# A nanobody for DNA-binding protein 7D: review of one binding site

The most distinctive residue at this site was an aspartate. It sat on a strand beside an arginine, on a face that also offered aromatic residues and lysines. The target was DNA-binding protein 7D from *Sulfolobus acidocaldarius*, and the binder was a nanobody. Structures and binding outcomes alike were computed, never measured.

Target sequence: MRGSHHHHHHGSVKVKFLLNGEEKEVDTSKIRDVSRQGKNVKFLYNDNGKYGAGNVDEKDAPKELLDMLARAEREKKLN

Starting nanobody: EVQLVESGGGVVQPGGSLRLSCVASRIVPRLEFVAWYRQTPGNQRDWLATIYSGGNTDYADSVKGRFTVSRDNAKNTVYLQMNSLRPEDTALYYCRDFLNDYWGQGTLVTVSS

Numbering ran sequentially along each chain. The aspartate was Asp33, between Arg32 and Val34. Neighbouring strands supplied Lys42, Phe43, Leu44 and Tyr51, and a helix supplied Glu75 and Lys76. Below, mutated residues belong to the nanobody and the residues they touched to the target, unless stated otherwise. Each variant was compared with the parent, the best design so far, and replaced it only if computed binding went up.

## Around Asp33 and Tyr51

The first variant was Phe33→Trp/Gly54→Tyr/Asn56→Asp. Phe33, in CDR1, had packed against Asp33, Val34, Ser35, Phe43 and Leu44. In CDR2, Gly54 had only grazed Asp33 and Asn79, and Asn56 had no steady contact. Computed binding went up sharply, and all three mutations were carried forward. Trp33 kept the old contacts and added a hydrogen bond to Asp33 and packing on Lys42. Tyr54 packed on Asp33 and hydrogen-bonded to the backbone of Arg32, while Asp56 still touched nothing steadily. Larger aromatic side chains with polar groups probably helped, though the mutations were not separated.

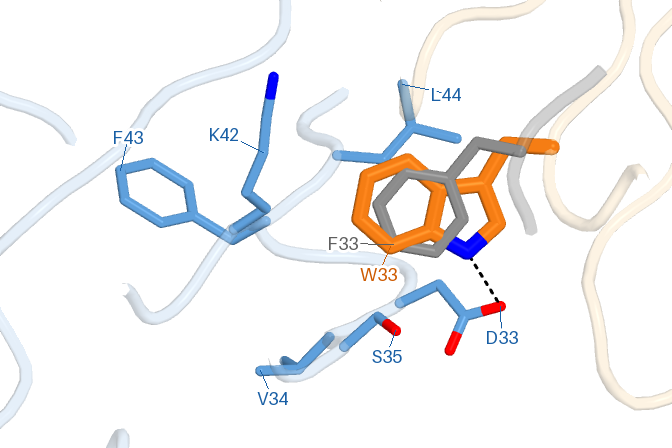
Phe33→Trp near target Asp33, Val34, Ser35, Lys42, Phe43 and Leu44; old side chain gray, new one orange, target residues blue. Throughout, dashed lines are the polar contacts of just the one model drawn; only those that persist from model to model count as bonds in the text.

Tyr52→Phe/Phe98→Thr came next. Tyr52, in CDR2, had packed on Arg32, Asp33, Leu44 and Tyr51, with hydrogen bonds to Arg32 and Tyr51. Phe98, in CDR3, had packed on Leu44 and Tyr51. Computed binding went down, so the parent stayed. Phe52 lost both hydrogen bonds and the Asp33 contact, and Thr98 touched Leu44 and Gly52 but no longer Tyr51. Lost polarity at 52 and lost aromatic bulk at 98 may both have contributed.

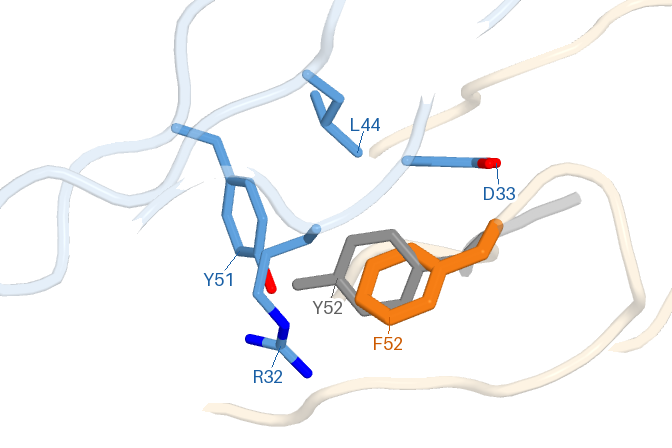
Tyr52→Phe beside target Arg32, Asp33, Leu44 and Tyr51.

In Thr50→Asp/Ser53→Asn/Phe98→Leu, two CDR2 positions changed along with one in CDR3. Thr50 had packed on Tyr51, Ser53 had hydrogen-bonded to Asp33 through both its side chain and its backbone, and Phe98 had its contacts with Leu44 and Tyr51. Computed binding went down steeply, and the model found no reliable placement for the variant. One plausible cause was the charge that Asp50 brought up against an aromatic ring, but the three mutations could not be told apart.

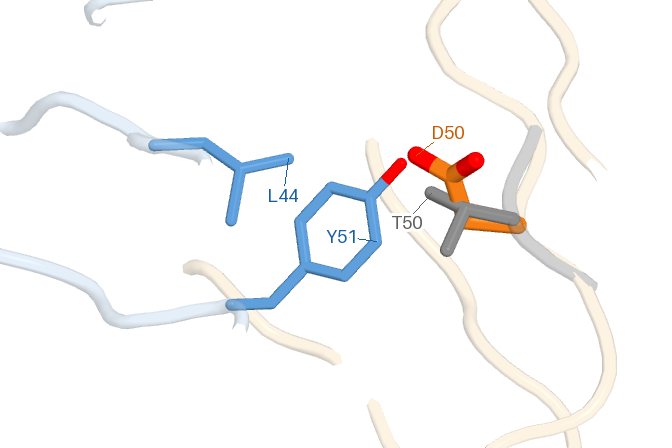
Thr50→Asp laid onto the parent's pose, with target Leu44 and Tyr51.

## Arg32 and its neighbours

Tyr52→Asp/Asp58→Glu altered two CDR2 residues. Tyr52 had the contacts described above, and Asp58 had formed a salt bridge with Arg32. Computed binding went up, and both mutations joined the parent. Asp52 kept only packing on Asp33, with like charges close together. Glu58 held the salt bridge and added hydrogen bonds to Asn46 and Tyr51, plus packing on Tyr51. The longer acidic side chain at 58 perhaps outweighed what was lost at 52, although the pair was not split.

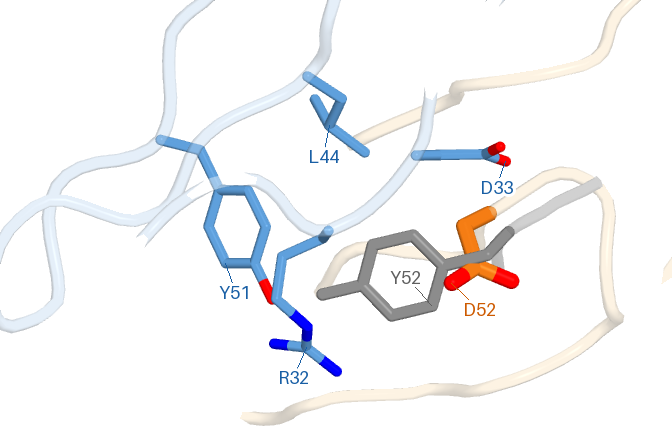
Tyr52→Asp near target Arg32, Asp33, Leu44 and Tyr51.

The variant Ser53→Lys/Phe98→Asp/Leu99→Tyr spanned CDR2 and CDR3. In the new parent, Ser53 hydrogen-bonded to Asp33 and Lys76, and Phe98 packed on Leu44, Tyr51, Gly52 and Ala53. Leu99 packed on Lys42 and held it with a backbone hydrogen bond. Computed binding dropped heavily, with no dependable pose. A charged Asp98 was probably a poor substitute for a ring resting on largely nonpolar surface, but the other two mutations may have mattered too.

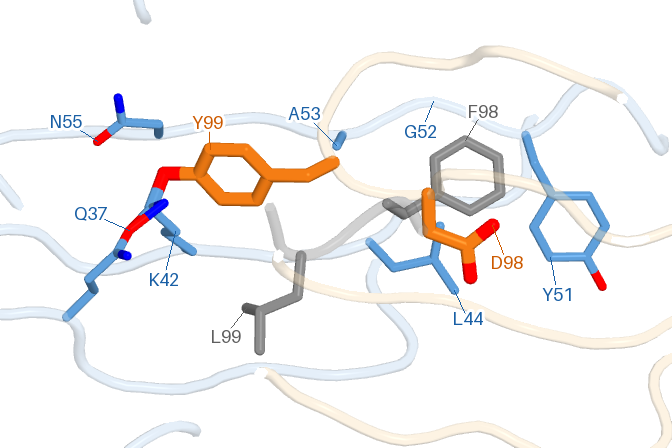
Leu99→Tyr and Phe98→Asp, with target Gln37, Lys42, Leu44, Tyr51, Gly52, Ala53 and Asn55.

Trp33→Phe/Ser53→Ile/Tyr54→Asp touched three residues around Asp33. Trp33 and Ser53 both hydrogen-bonded to it, and Tyr54 packed on Asp33, Glu75 and Lys76 with a hydrogen bond to Glu75. Computed binding went far down, and the modelled complex was too uncertain to read contacts from. Asp54 would have placed a negative charge near two acidic residues, a possible reason among several.

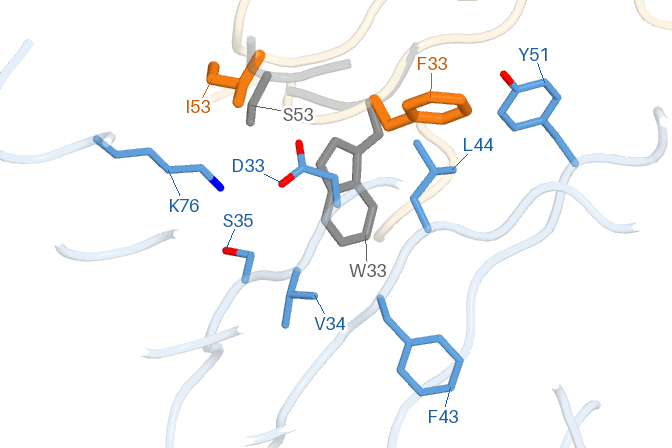
Trp33→Phe and Ser53→Ile laid onto the parent's pose, with target Asp33, Val34, Ser35, Phe43, Leu44, Tyr51 and Lys76.

## From Lys42 to the helix

Thr50→Lys/Leu99→Phe paired a CDR2 residue that packed on Tyr51 with the CDR3 residue resting on Lys42. Computed binding went down. Lys50 still packed on Tyr51, and Phe99 reached Ser35 and Gln37 as well as Lys42 while keeping the backbone hydrogen bond. The nanobody's Asn100 lost a hydrogen bond to Gln37. These contacts did not clearly explain the decline.

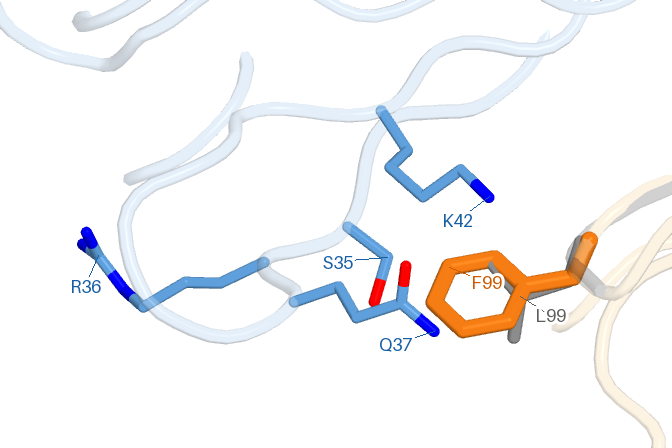
Leu99→Phe beside target Ser35, Arg36, Gln37 and Lys42.

Trp33→Phe/Tyr54→Gly restored the starting residues at two positions. Trp33 had spanned Asp33 to Ser35 and Lys42 to Leu44, and Tyr54 had covered Asp33, Glu75 and Lys76. Computed binding fell a long way, without a trustworthy pose. The loss of aromatic surface and polar groups probably mattered, in a share that could not be assigned to either position.

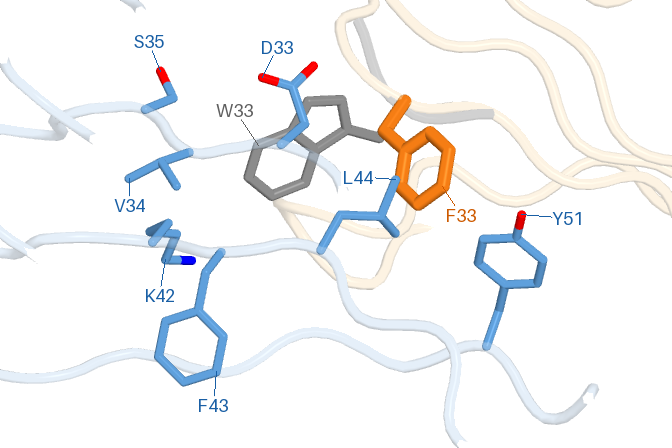
Trp33→Phe laid onto the parent's pose, with target Asp33, Val34, Ser35, Lys42, Phe43, Leu44 and Tyr51.

Thr50→Asn/Asp52→Gly/Ser53→Asp changed three CDR2 residues: Thr50 on Tyr51, Asp52 packed on Asp33 despite the like charge, and Ser53 bonded to Asp33 and Lys76. Computed binding went down steeply, and no firm arrangement emerged. Asp53 would have faced Asp33 with the same charge, which may have been part of the problem.

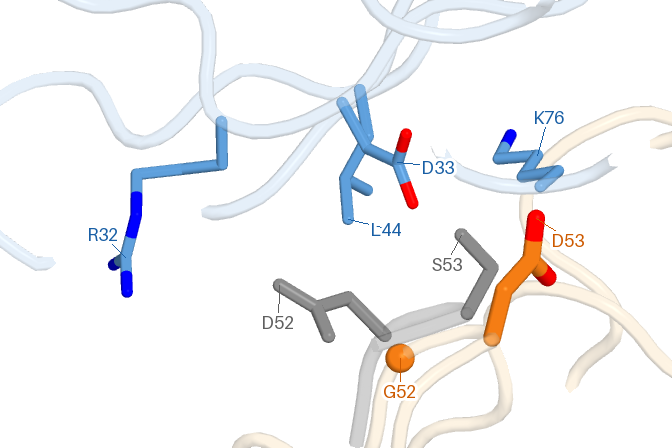
Ser53→Asp and Asp52→Gly laid onto the parent's pose, with target Arg32, Asp33, Leu44 and Lys76.

Asp52→Thr/Ser53→Ala/Leu99→Glu replaced residues that touched Asp33, Asp33 with Lys76, and Lys42 respectively. Computed binding went down by a large margin. Thr52 still packed on Asp33, but Ala53 lost the hydrogen bonds and, like Glu99, made only slight contact. Tyr54 also let go of Asp33 and of its hydrogen bond to Glu75. Alanine's lack of a polar side chain was a likely contributor.

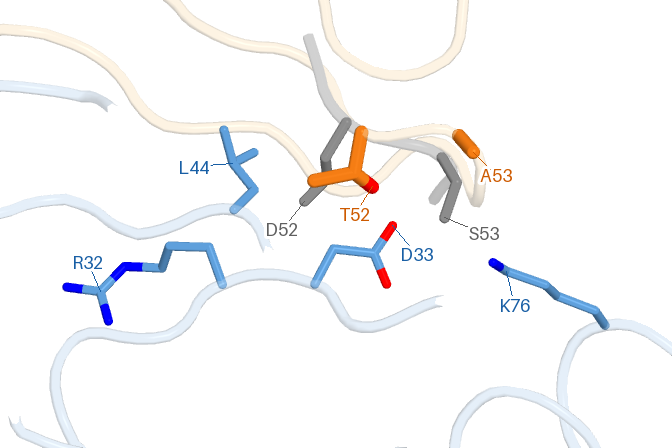
Asp52→Thr and Ser53→Ala near target Arg32, Asp33, Leu44 and Lys76.

Tyr54→Phe/Leu99→Ile made two conservative replacements, one over Asp33 and the helix, the other at Lys42. Computed binding stayed about level, so neither was carried forward. Phe54 packed on Asp33, Ala72, Glu75 and Lys76 but lost the hydrogen bond to Glu75. Ile99 kept only its backbone hydrogen bond to Lys42. Retaining an aromatic ring at 54 probably preserved much of the contact.

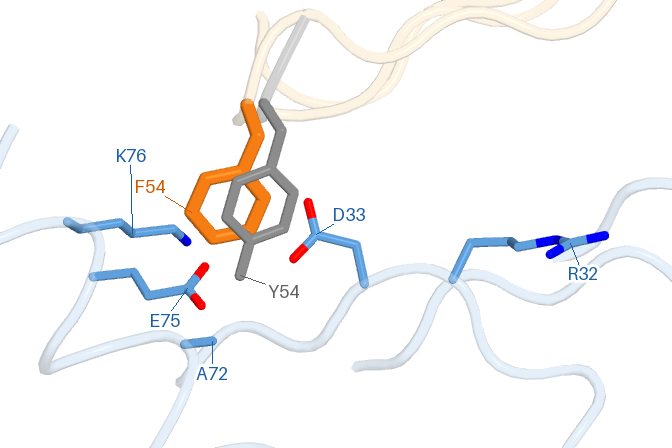
Tyr54→Phe with target Arg32, Asp33, Ala72, Glu75 and Lys76.

## The central strands

Arg30→Ile/Trp33→Phe/Leu99→Ile combined two CDR1 mutations with one in CDR3. Arg30 had no steady contact in the parent, whereas Trp33 and Leu99 had their usual ones. Computed binding went sharply down, and the pose was unreliable. Because Ile99 had been tolerated beside Phe54, the loss more likely came from position 30 or 33.

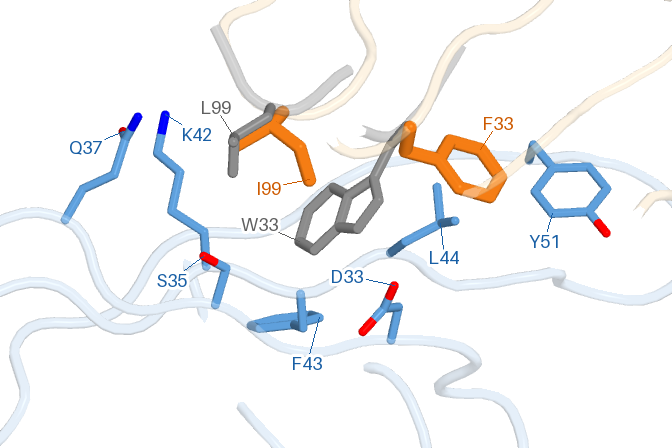
Trp33→Phe and Leu99→Ile laid onto the parent's pose, with target Asp33, Ser35, Gln37, Lys42, Phe43, Leu44 and Tyr51.

Trp33→Asp/Tyr54→Gly/Glu58→Asp affected the tryptophan on the central strands, the tyrosine near the helix and the glutamate paired with Arg32. Computed binding went down severely, again with no settled pose. An aspartate at 33 would have replaced a broad ring with a charge matching that of the target's Asp33, a probable handicap.

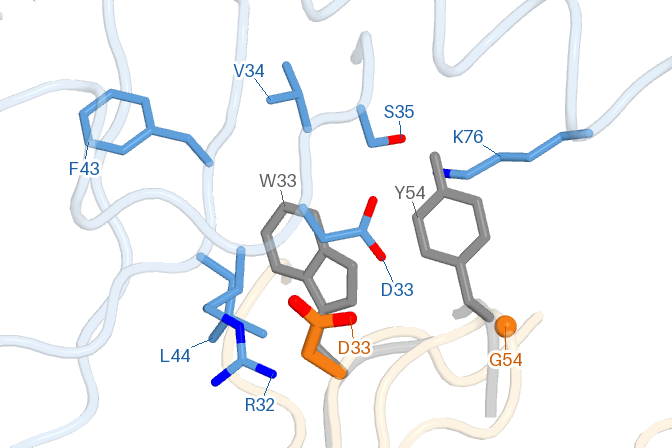
Trp33→Asp and Tyr54→Gly laid onto the parent's pose, with target Arg32, Asp33, Val34, Ser35, Phe43, Leu44 and Lys76.

Ser53→Thr/Tyr54→Gly left CDR1 and CDR3 alone. Ser53 had bonded to Asp33 and Lys76, and Tyr54 had packed over Asp33 and the helix. Computed binding went down greatly. Thr53 kept a side-chain hydrogen bond to Asp33 but lost the backbone one and the link to Lys76, while Gly54 had no steady contact. The missing side chain at 54 was a likely cause.

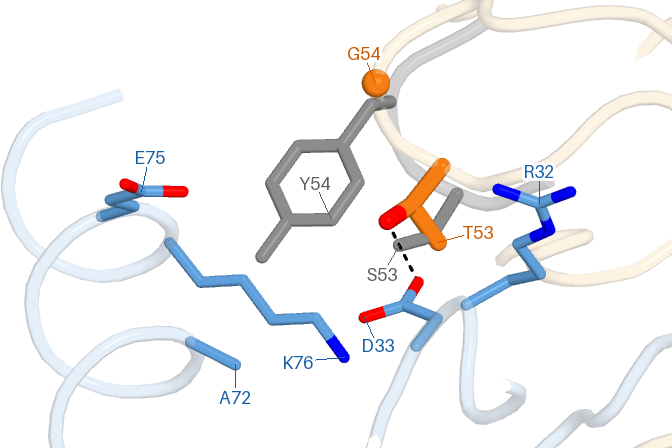
Tyr54→Gly and Ser53→Thr near target Arg32, Asp33, Ala72, Glu75 and Lys76.

Trp33→Thr/Asp52→Tyr/Glu58→Asp replaced the broad contact of Trp33, the small one of Asp52 on Asp33, and the Glu58 salt bridge with Arg32. Computed binding went far down, with no usable pose. Tyr52 and Asp58 had coexisted in an earlier parent, so suspicion fell mainly on the small, nonaromatic Thr33.

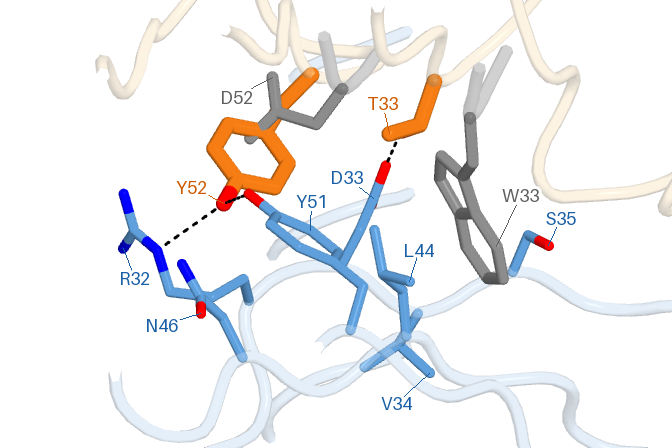
Trp33→Thr and Asp52→Tyr with target Arg32, Asp33, Val34, Ser35, Leu44, Asn46 and Tyr51.

Trp33→Leu/Thr50→Met/Phe98→Tyr changed one residue in each loop: Trp33 on the central strands, Thr50 on Tyr51, and Phe98 on Leu44 through Ala53. Computed binding went down steeply, and the contacts could not be placed with confidence. Leu33 lacked both the ring and the hydrogen-bonding ability of tryptophan, which may have contributed.

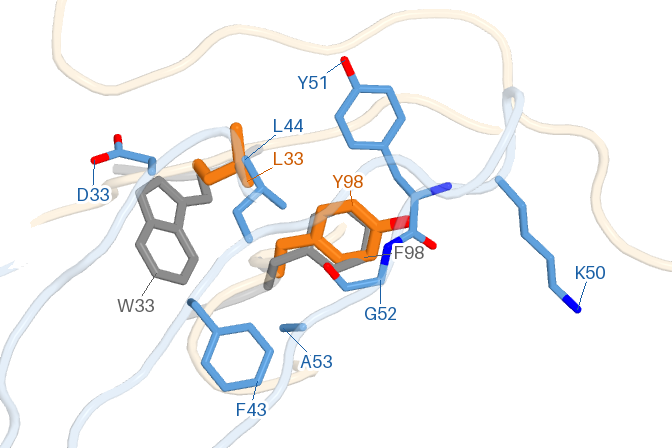
Trp33→Leu and Phe98→Tyr laid onto the parent's pose, with target Asp33, Phe43, Leu44, Lys50, Tyr51, Gly52 and Ala53.

## Lys42, Lys76 and the outer edge

Asp52→Tyr/Leu99→Phe exchanged the acid beside Asp33 and the leucine on Lys42 for aromatic residues. Computed binding went up, and both mutations were carried forward. Tyr52 packed on Arg32, Asp33, Leu44 and Tyr51 and hydrogen-bonded to Tyr51. Phe99 packed on Ser35, Gln37 and Lys42, keeping the backbone hydrogen bond. Hydrogen bonds from Ser53 to Lys76, Tyr54 to Glu75 and Glu58 to Asn46 were lost, but the wider aromatic contact probably compensated.

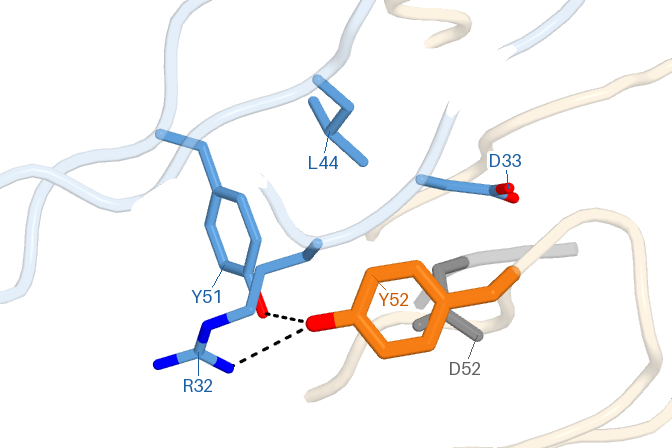
Asp52→Tyr beside target Arg32, Asp33, Leu44 and Tyr51.

Glu32→Leu/Ser53→Thr/Phe99→Tyr began with a CDR1 glutamate that hydrogen-bonded to Ser35 and formed a salt bridge with Lys76. Ser53 bonded to Asp33 and packed on Lys76, and Phe99 covered Ser35, Gln37 and Lys42. Computed binding went down heavily. Leu32 had no steady contact, Thr53 lost its backbone hydrogen bond, and Tyr99 no longer reached Gln37. The lost charge pairing at 32 was a plausible contributor.

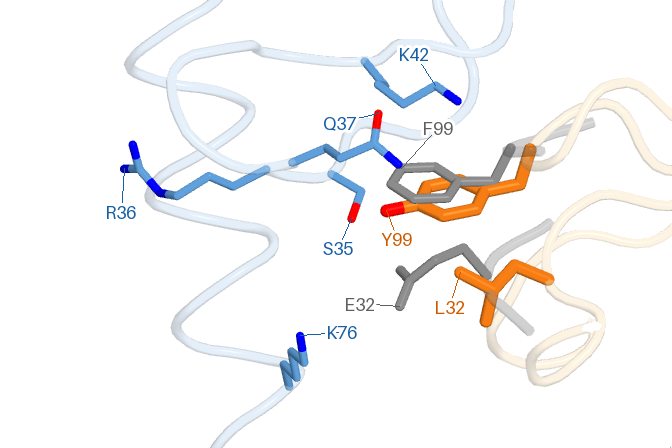
Phe99→Tyr and Glu32→Leu near target Ser35, Arg36, Gln37, Lys42 and Lys76.

Trp33→Thr/Ser53→Tyr altered two residues that both hydrogen-bonded to Asp33; Trp33 also packed across the central strands, and Ser53 against Lys76. Computed binding went down by a wide margin, and no reliable pose resulted. Thr33 was probably too small to replace the tryptophan's contacts, though Tyr53 could also have interfered.

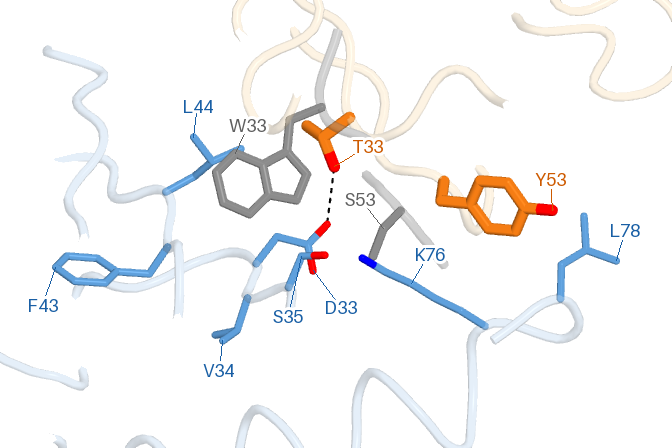
Trp33→Thr and Ser53→Tyr with target Asp33, Val34, Ser35, Phe43, Leu44, Lys76 and Leu78.

The best design overall was therefore the Asp52→Tyr/Leu99→Phe variant. It differed from the start by Phe33→Trp, Gly54→Tyr, Asn56→Asp, Asp58→Glu and Leu99→Phe, and its computed binding was far higher.

Final nanobody: EVQLVESGGGVVQPGGSLRLSCVASRIVPRLEWVAWYRQTPGNQRDWLATIYSYGDTEYADSVKGRFTVSRDNAKNTVYLQMNSLRPEDTALYYCRDFFNDYWGQGTLVTVSS

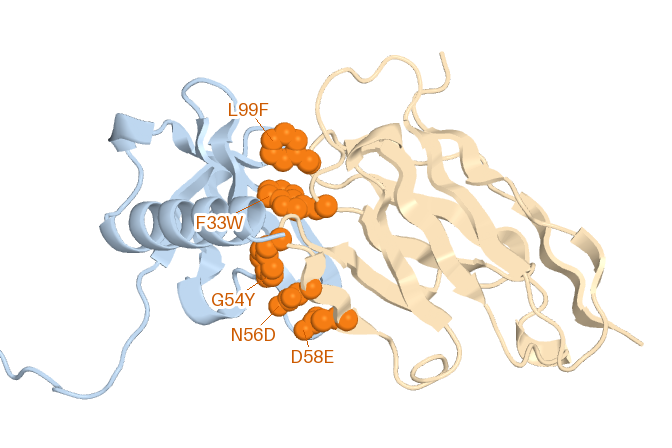
The whole final complex, target pale blue and nanobody pale orange, with side chains changed from the start as orange spheres.

## What this target wanted from a binder

The predictions favored a broad aromatic residue at the centre: Trp33, spanning Asp33 to Ser35 and Lys42 to Leu44. Every replacement there accompanied a steep drop, though always alongside other mutations. Position 54 favored an aromatic ring over Asp33 and the helix. Phenylalanine kept computed binding level in one pairing, while glycine and aspartate appeared only in losing combinations.

Around Tyr51, the predictions favored Phe98 and a small, uncharged Thr50. Tyr52 fitted the best design, although Asp52 had been accepted together with Glu58. An acid at 58 suited Arg32, with glutamate favored over aspartate, and Glu32 suited Lys76. Phe99 looked best over Lys42 when paired with Tyr52, but not when paired with Lys50.

Ser53 deserved the most caution: every substitution, even threonine, came with a decline, never tested alone. The predictions advised against adding acids near Asp33 without compensation elsewhere, and against trading the central aromatic residues for small or charged ones.